Designing a nanobody against a Streptomyces recombinase domain protein

The target is a Streptomyces protein annotated as containing a resolvase/invertase-type recombinase catalytic domain. The site of interest comprises a strand near the end of the chain and the helices and loops around it.

Target sequence: MQRTCTDFSRRRDLADAASGRVERVRVVLYACRPDGEAGVLTELRVYATARDWVVVGELIDRTHPDSALDERPRWTRLKELVESGQAQGIVTPMRRLCGKCESERSLLDTWLAAHRAFVVTA

Starting nanobody sequence: ELQLVESGGGLVQAGGSLTVSCAASGFTFSDNIMGWSRQAPGKERELVAYILFGGPTTYEDTVKGRFTISRDNAKNTLYLQMNSLKPEDTAMYYCARLTVWDGAPDYWGQGTQVTVSG

Predicted structure:
């Protein structure tokens, strides 16, 4: 989106240029909502915007938040964004990306470390 | 033994500049997210800036445009360049190692005092 809302972005860009140190964090917004309701993404986007993060993807799986990673259709796309380096972080309402997936916790730790990625619960 | 040792704090006039440094040892510095927190008298410690493995940075709103976080992975050193300092920047500044989950600090040093007068 070229220059739409650029007056706000222009003020921030000028301040960032004066600092000489702008690299913006790129994130994907992700949630599991069995009802598919997308309103949760608005809250995640607000969280990212408040931190001047760039949203490079917004994904909702219609599975239960406790579902296994391989039962989540959009998980494959999330992995692609993280593994390619397009996303450096995941913003999600789901603690540890899974409310009850203890068996997957070690795999997630290893995967995040391997791709130098972080997760924030919003 | 894991250590984070801050230095470079001091007294500076409002509008002035100061750089604080953090020497890290006992872990693979380049494999970790690092940040600067500060604690003003009577207030809770707050994360003011952090830097990812590859260099992308995030700043708390009150320091954006004035503070610059950087890292030198070859020297295991984290920096915070503070320009246009204000009295409200007066605080103990702590170097922190941050986890990939919610940026929770899992280690920090003893801090270096920055005092901004005038």
């Amino acid at each position: 989106m070229q220059r739409t809302c650029t007056d706000f972005s222009r003020r921030r860009d000028l301040a960032d240029a004066a600092s000489g140190r702008v690299e913006r964090v790129r994130v994907v917004l992700y949630a599991c909502r069995p009802d598919g309701e997308a309103g949760v993404l608005t809250e995640l986007r607000v969280y990212a915007t408040a931190r001047d993060w760039v949203v490079v993807g917004e994904l909702i799986d219609r599975t239960h938040p406790d579902s296994a990673l391989d039962e989540r259709p959009r998980w494959t796309r999330l992995k692609e964004l993280v593994e390619s380096g397009q996303a450096q972080g995941i913003v999600t309402p789901m603690r540890r990306l899974c409310g009850k997936c203890e068996s997957e916790r070690s795999l997630l730790d290893t995967w995040l470390a391997a791709h130098r990625a972080f997760v924030v619960t919003a | 033994e894991l250590q984070l040792v801050e230095s470079g704090g001091g007294l500076v006039q409002a509008g002035g500049s100061l750089t604080v440094s953090c020497a890290a040892s006992g872990f693979t510095f380049s494999d970790n997210i690092m940040g600067w927190s500060r604690q003003a008298p009577g207030k809770e410690r707050e994360l003011v800036a952090y830097i990812l493995f590859g260099g992308p940075t995030t700043y708390e709103d009150t320091v954006k445009g004035r503070f610059t976080i950087s890292r030198d992975n070859a020297k295991n050193t984290l920096y915070l360049q503070m320009n246009s300092l204000k009295p409200e920047d007066t605080a103990m500044y702590y170097c922190a190692r941050l986890t990939v989950w919610d940026g929770a600090p899992d280690y920090w040093g003893q801090g270096t005092q920055v005092t901004v007068s005038g």

Residues are numbered sequentially along each chain, without an antibody numbering scheme. All structures, and all judgments of whether binding rises, falls or holds, are computed rather than measured.

In the starting model, the binder's third complementarity-determining loop, CDR3, lies along the target strand from Phe118 to Thr121. CDR2 covers target Val25 and Trp53, and CDR1 reaches target Arg116. Each candidate is made from, and compared with, the best design so far, called the parent.

The first candidate is P56L+T58I. In silico, its affinity is on par with that of the parent, which is retained. Binder Leu56 rests against target Glu23 and Val25 as proline did. Binder Ile58, lacking threonine's hydroxyl, trades a hydrogen bond to target Trp53 and contact with Arg51 for packing against Val25 and Trp53, perhaps an even exchange.

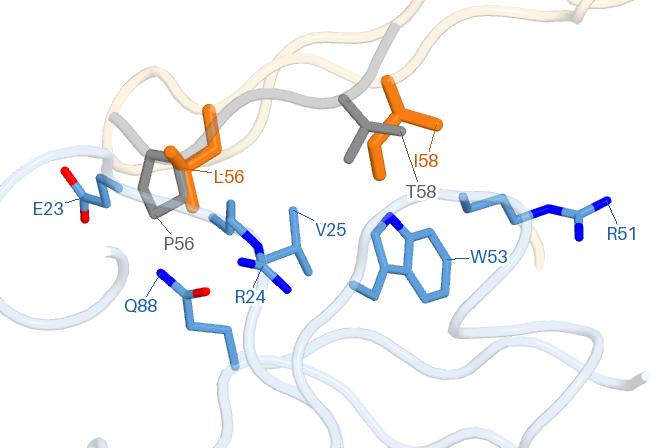
P56L+T58I near target Glu23, Val25, Arg51 and Trp53, with old side chains gray, new ones orange and target residues blue. Here and below, any dashes link polar atoms that lie close in one sampled model; the text goes by what most predictions agree on, which may be fewer bonds.

With S30F+D31T, predicted affinity is severely compromised. In the parent, binder Ser30 makes a backbone hydrogen bond to target Arg116, and binder Asp31 forms a salt bridge with it. Phenylalanine now leans on that arginine, threonine hardly reaches it, and the binder shifts. Either the added bulk or the lost negative charge could be responsible.

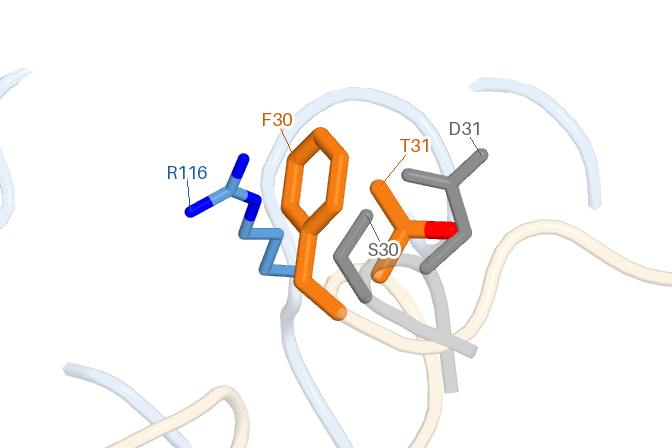
S30F+D31T beside target Arg116.

Against the target, I33Y+P56R is predicted to perform far worse than the parent. Binder Tyr33 gains a hydrogen bond to the target's Arg116 backbone, while binder Arg56 pairs with target Glu23 and hydrogen-bonds to Gln88 and the Arg24 backbone. However, Arg56 also approaches the like charge of target Arg26, the binder moves, and its Ser30 loses a hydrogen bond. Repulsion or displacement may outweigh the new bonds.

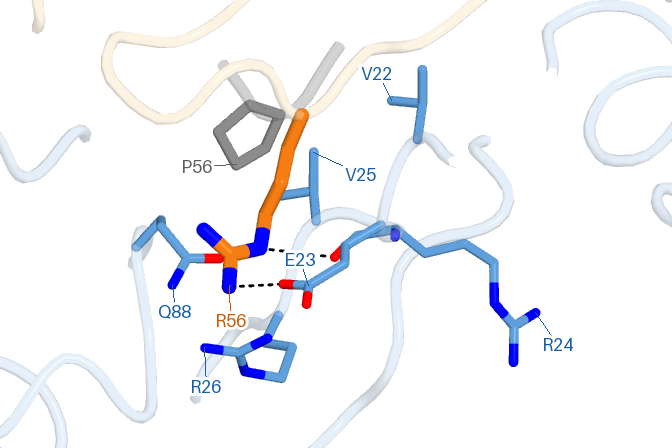
P56R among target Glu23, Arg24, Arg26 and Gln88.

The model suggests that W101E leaves affinity much lower than before. Binder Trp101 lies against target Arg96, Leu97, Leu108, Leu112 and Val119 and hydrogen-bonds to Asp109. With glutamate, the binder cannot be placed reliably. A carboxylate is probably ill suited to a largely nonpolar pocket that already holds an acid.

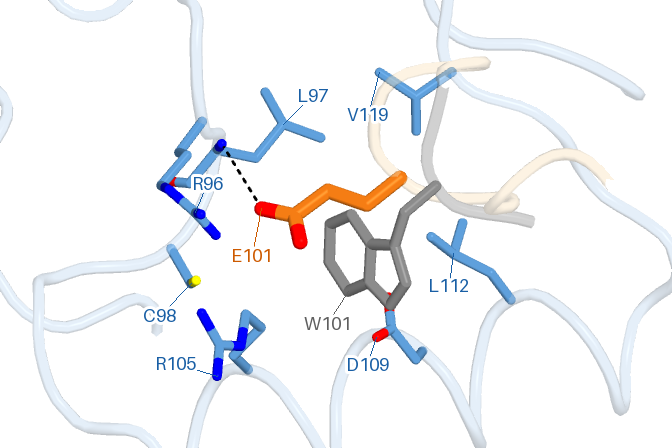
W101E with target Arg96, Leu97, Asp109, Leu112 and Val119.

After G55S, computed binding remains comparable, and the parent stands. Neither glycine nor serine at binder position 55 keeps steady contact with the target. A salt bridge appears between binder Lys64 and target Asp52, without evident benefit.

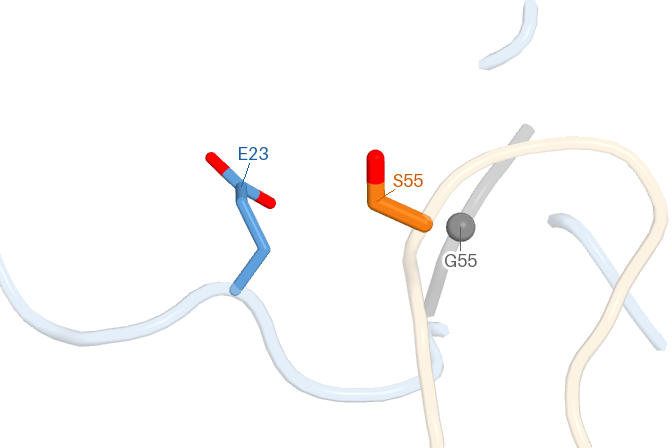
G55S near target Glu23.

In the F29V candidate, predicted recognition of the target is better. Binder residue 29 has no lasting contact with the target before or after, so the contacts do not explain the gain. F29V is carried forward in the new parent.

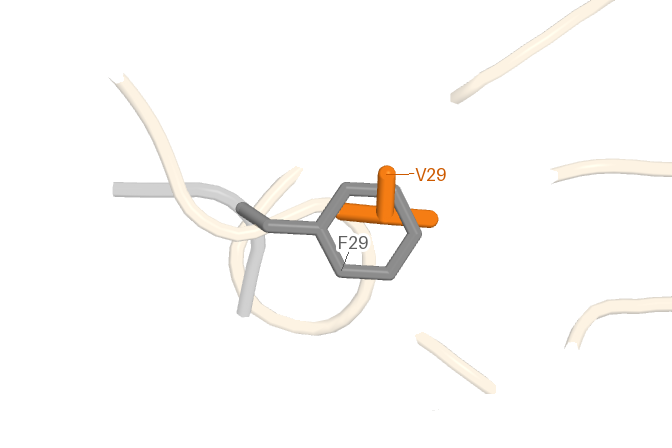
F29V, with no target residue near enough to draw.

For G55R, modelled affinity matches that of the new parent, and the substitution is not kept. Where glycine had no steady partner, binder Arg55 forms a salt bridge with target Glu23, and the binder shifts. Surface ion pairs often yield little because both charges are already well solvated, which may apply here.

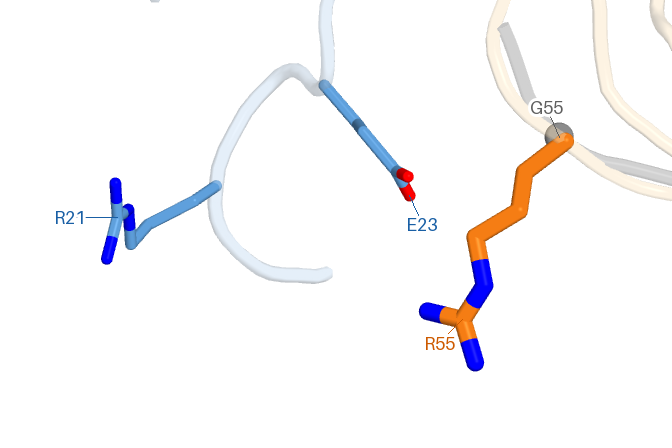
G55R near target Arg21 and Glu23.

With Y50R, predicted affinity is compromised. Binder Tyr50 rested on target Trp53, whereas arginine only grazes target Phe118. Binder Thr58 also loses target Arg51 and Trp53, and binder Val100 loses target Phe118. A positive charge may be unwelcome on this aromatic patch so near Arg51.

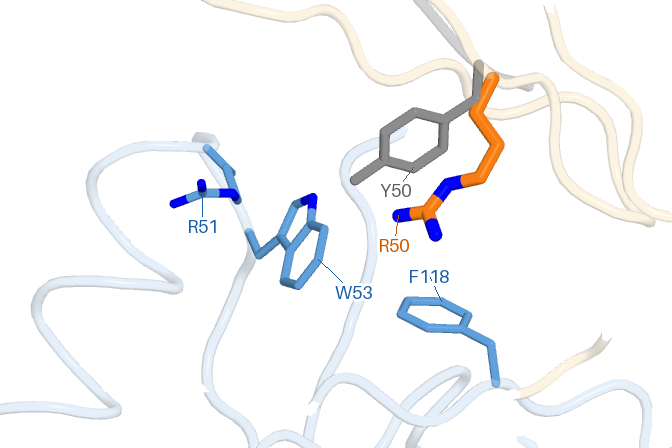
Y50R with target Arg51, Trp53 and Phe118.

The G55Y+V100L candidate is expected to perform worse than the parent. Binder Tyr55 gains contact with target Gln88 and Arg116. Binder Leu100 keeps the backbone hydrogen bond with target Val119 but leaves Ala117 and Phe118 for Ala113. The binder shifts, and its Pro56 slides from target Val25 to Arg24. Either larger side chain could be disturbing the fit.

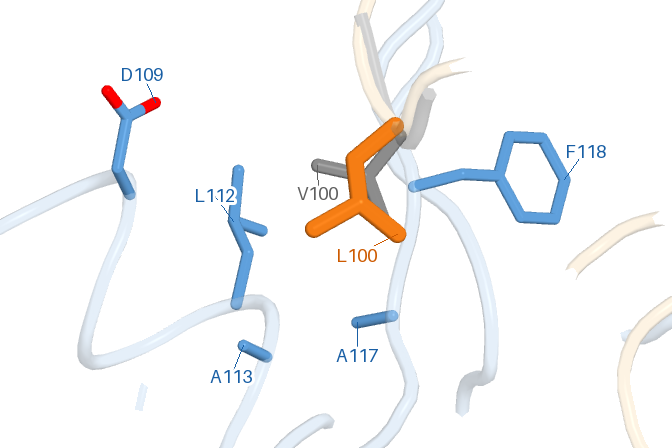
V100L among target Leu112, Ala113, Ala117 and Phe118.

The model suggests that D31E leaves affinity where it was, so the parent is kept. Binder Glu31 only brushes target Arg116, without aspartate's salt bridge, and the shifted binder's Pro56 loses target Val25. A negative charge near the arginine may be enough without close pairing.

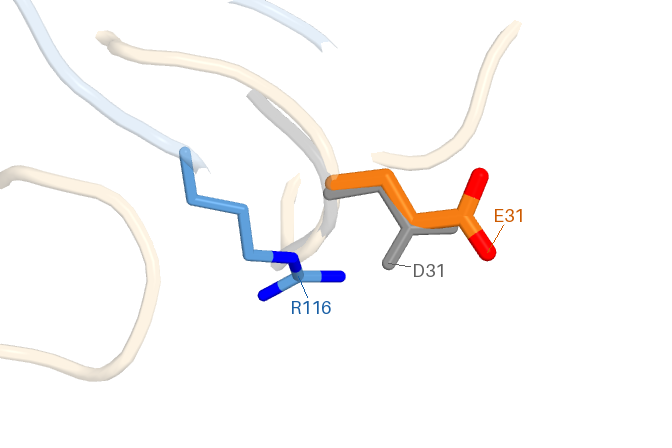
D31E beside target Arg116.

After Y50L+D102L, predicted binding remains comparable, and neither substitution is adopted. Binder positions 50 and 58 lose their hold on target Trp53. Binder Leu102 gives up aspartate's hydrogen bonds to target Thr121, but retains the backbone bond with Val119 and covers Phe118 and Val120. This nonpolar contact, with a new salt bridge from binder Glu60 to target Arg51, may offset the losses.

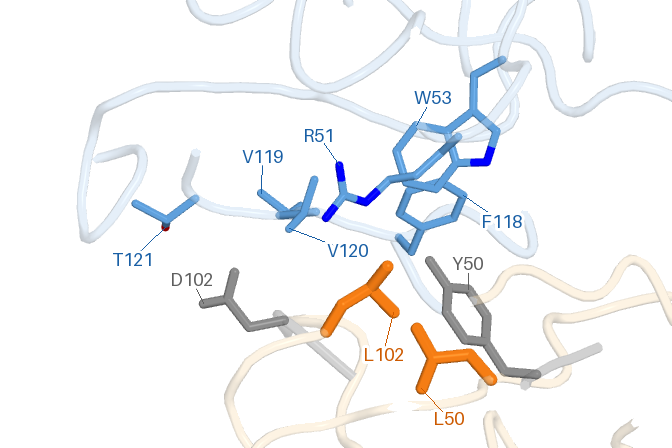
Y50L+D102L with target Arg51, Trp53 and Phe118 through Thr121.

In the D31Y+P56R candidate, computed recognition is far poorer. The parent's Asp31 paired with target Arg116, and its Pro56 lay against target Glu23 and Val25, but no dependable arrangement emerges for the new complex. Both candidates containing P56R fare badly, although neither tests it alone.

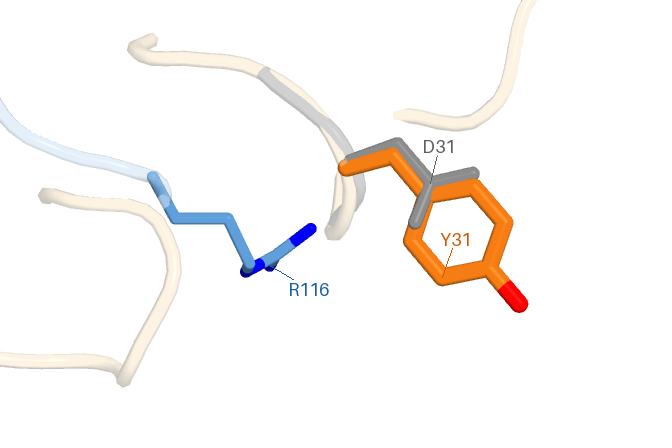
D31Y near target Arg116, with the candidate superimposed on the parent's pose.

In silico, the affinity of D102E declines sharply. Binder Glu102 still hydrogen-bonds to target Val119 and Thr121, but loses aspartate's bond to the Thr121 backbone and presses against that residue. Leucine also lacked this bond and was tolerated alongside Y50L, so the likelier difficulty is accommodating a longer charged side chain beside the strand.

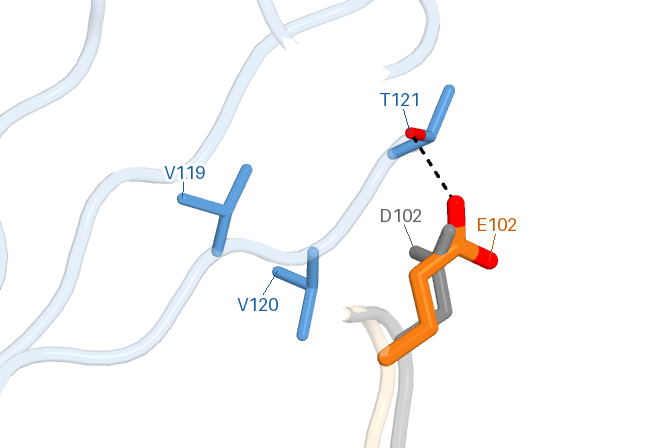
D102E beside target Val119, Val120 and Thr121.

With F53Y+D102N, predicted affinity is reduced. Binder Tyr53 stays against target Arg116 but loses a backbone hydrogen bond to it, and binder Asn102 bonds only to the backbone of target Val119 and Thr121. The binder shifts, and its Tyr50 leaves target Trp53. The cost cannot be assigned to either substitution alone.

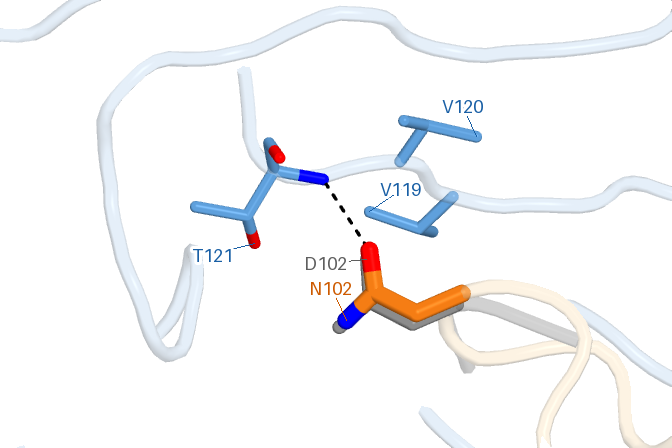
D102N beside target Val119, Val120 and Thr121.

Against the target, V100I+G103L is predicted to perform far better than the parent. Binder Ile100 preserves valine's contacts with target Leu112, Phe118 and Val119, though not Ala117. Binder Leu103 covers target Phe118 and Val120, where glycine made no steady contact. Elsewhere, binder Lys64 pairs with target Asp52, and binder Ser30 loses its hydrogen bond. Burying more of the nonpolar strand plausibly explains the gain, and both substitutions pass into the new parent.

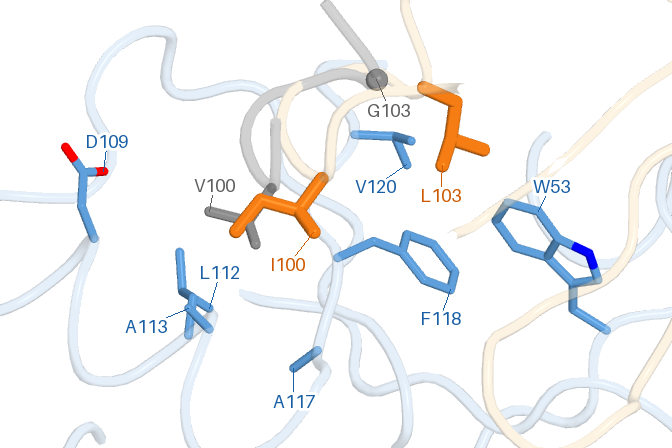
V100I+G103L with target Trp53, Leu112, Phe118 and Val120.

The model suggests that T57L+I100M leaves affinity lower than before. Binder Leu57 turns threonine's glancing approach into packing on target Val22 and a backbone hydrogen bond with Glu23. Binder Met100 adds target Asp109 and Ala113 to isoleucine's partners. These added contacts do not account for the decline.

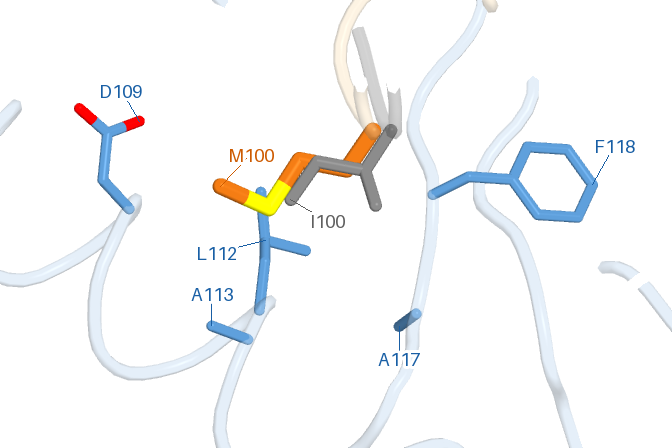
I100M among target Asp109, Leu112, Ala113 and Phe118.

After I100A, computed binding remains comparable, and the parent keeps isoleucine. Binder Ala100 still touches target Leu112 and Phe118 and pairs with the Val119 backbone. Bulk here seems dispensable, which points indirectly to binder Leu103 as the main source of the earlier gain.

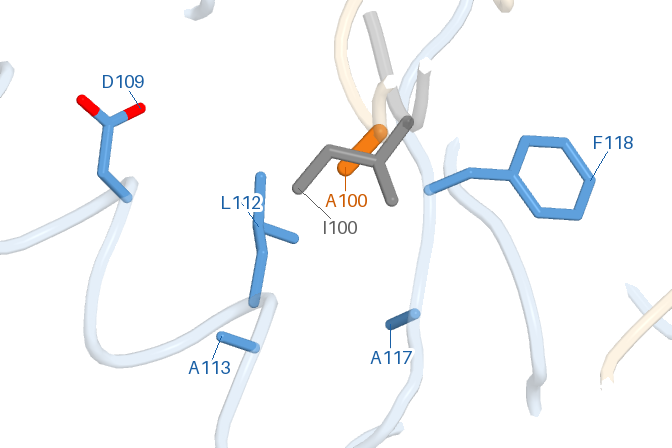
I100A near target Leu112, Ala117 and Phe118.

In the S30G candidate, predicted recognition is intact but no better, so serine stays. Binder Ser30 only skims target Arg116 in this parent, and glycine does likewise, so there is probably little to lose.

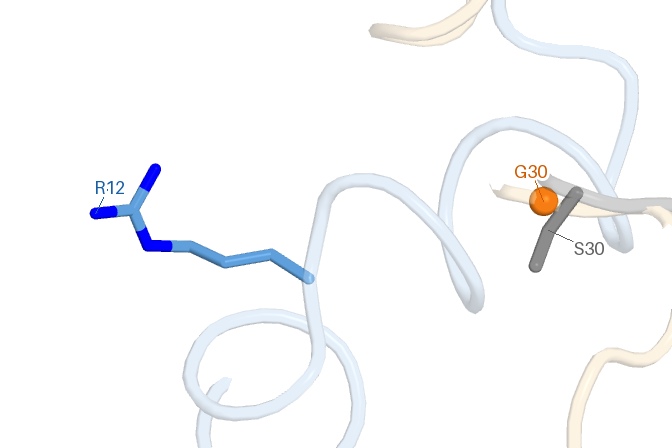
S30G near target Arg12.

For W101Y, modelled affinity is on par with the parent's, and tryptophan is retained. Binder Tyr101 keeps the hydrogen bond to target Asp109 and contact with Leu112, while losing Arg96, Leu108 and Val119. Binder Leu103 gains target Trp53, and binder Asp102 loses a bond to target Thr121. Unlike glutamate, tyrosine offers both an aromatic ring and a hydrogen-bond donor, which may be what this pocket requires.

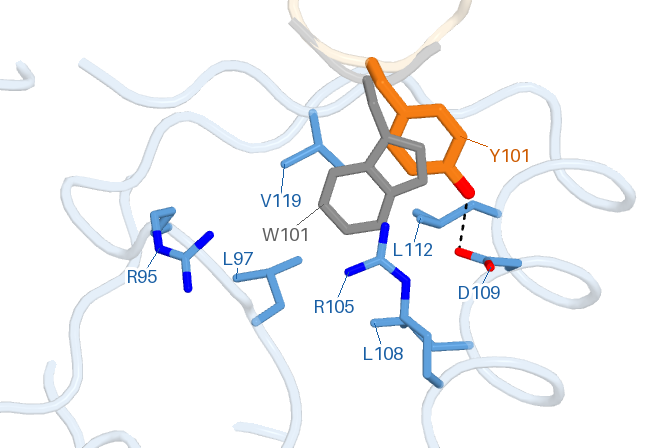
W101Y among target Leu97, Leu108, Asp109, Leu112 and Val119.

The best design overall is F29V+V100I+G103L. It is predicted to bind far better than the starting nanobody, and its interface is modelled with confidence.

Final sequence: ELQLVESGGGLVQAGGSLTVSCAASGFTVSDNIMGWSRQAPGKERELVAYILFGGPTTYEDTVKGRFTISRDNAKNTLYLQMNSLKPEDTAMYYCARLTIWDLAPDYWGQGTQVTVSG

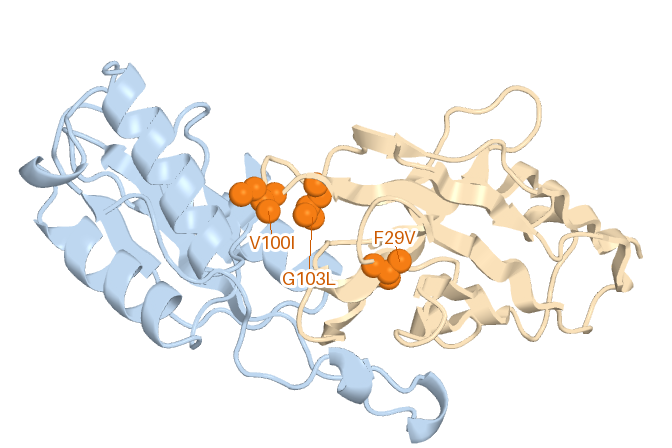
The final complex, with the target pale blue, the binder pale orange and the side chains changed by F29V+V100I+G103L as orange spheres.

The predictions favor a binder whose CDR3 pairs with the backbone of target Val119 through positions 100 and 102 and covers the neighboring nonpolar surface. They favor leucine at binder position 103 over target Phe118 and Val120, an aromatic hydrogen-bond donor at 101 facing target Asp109, and a compact nonpolar residue such as isoleucine or alanine at 100. Aspartate suits binder position 102, with leucine tolerated alongside Y50L. Around this core, the favored binder has an acid at 31 near target Arg116, uncharged CDR2 side chains over target Val25 and Trp53, and valine at 29, away from direct contact.

The predictions disfavor glutamate at binder positions 101 and 102 and arginine at 50. Arginine at 56, loss of the acid at 31, and leucine or methionine at 100 also warrant caution, although each was tested only with a second substitution. Additional contacts alone are no assurance of better predicted binding to this target.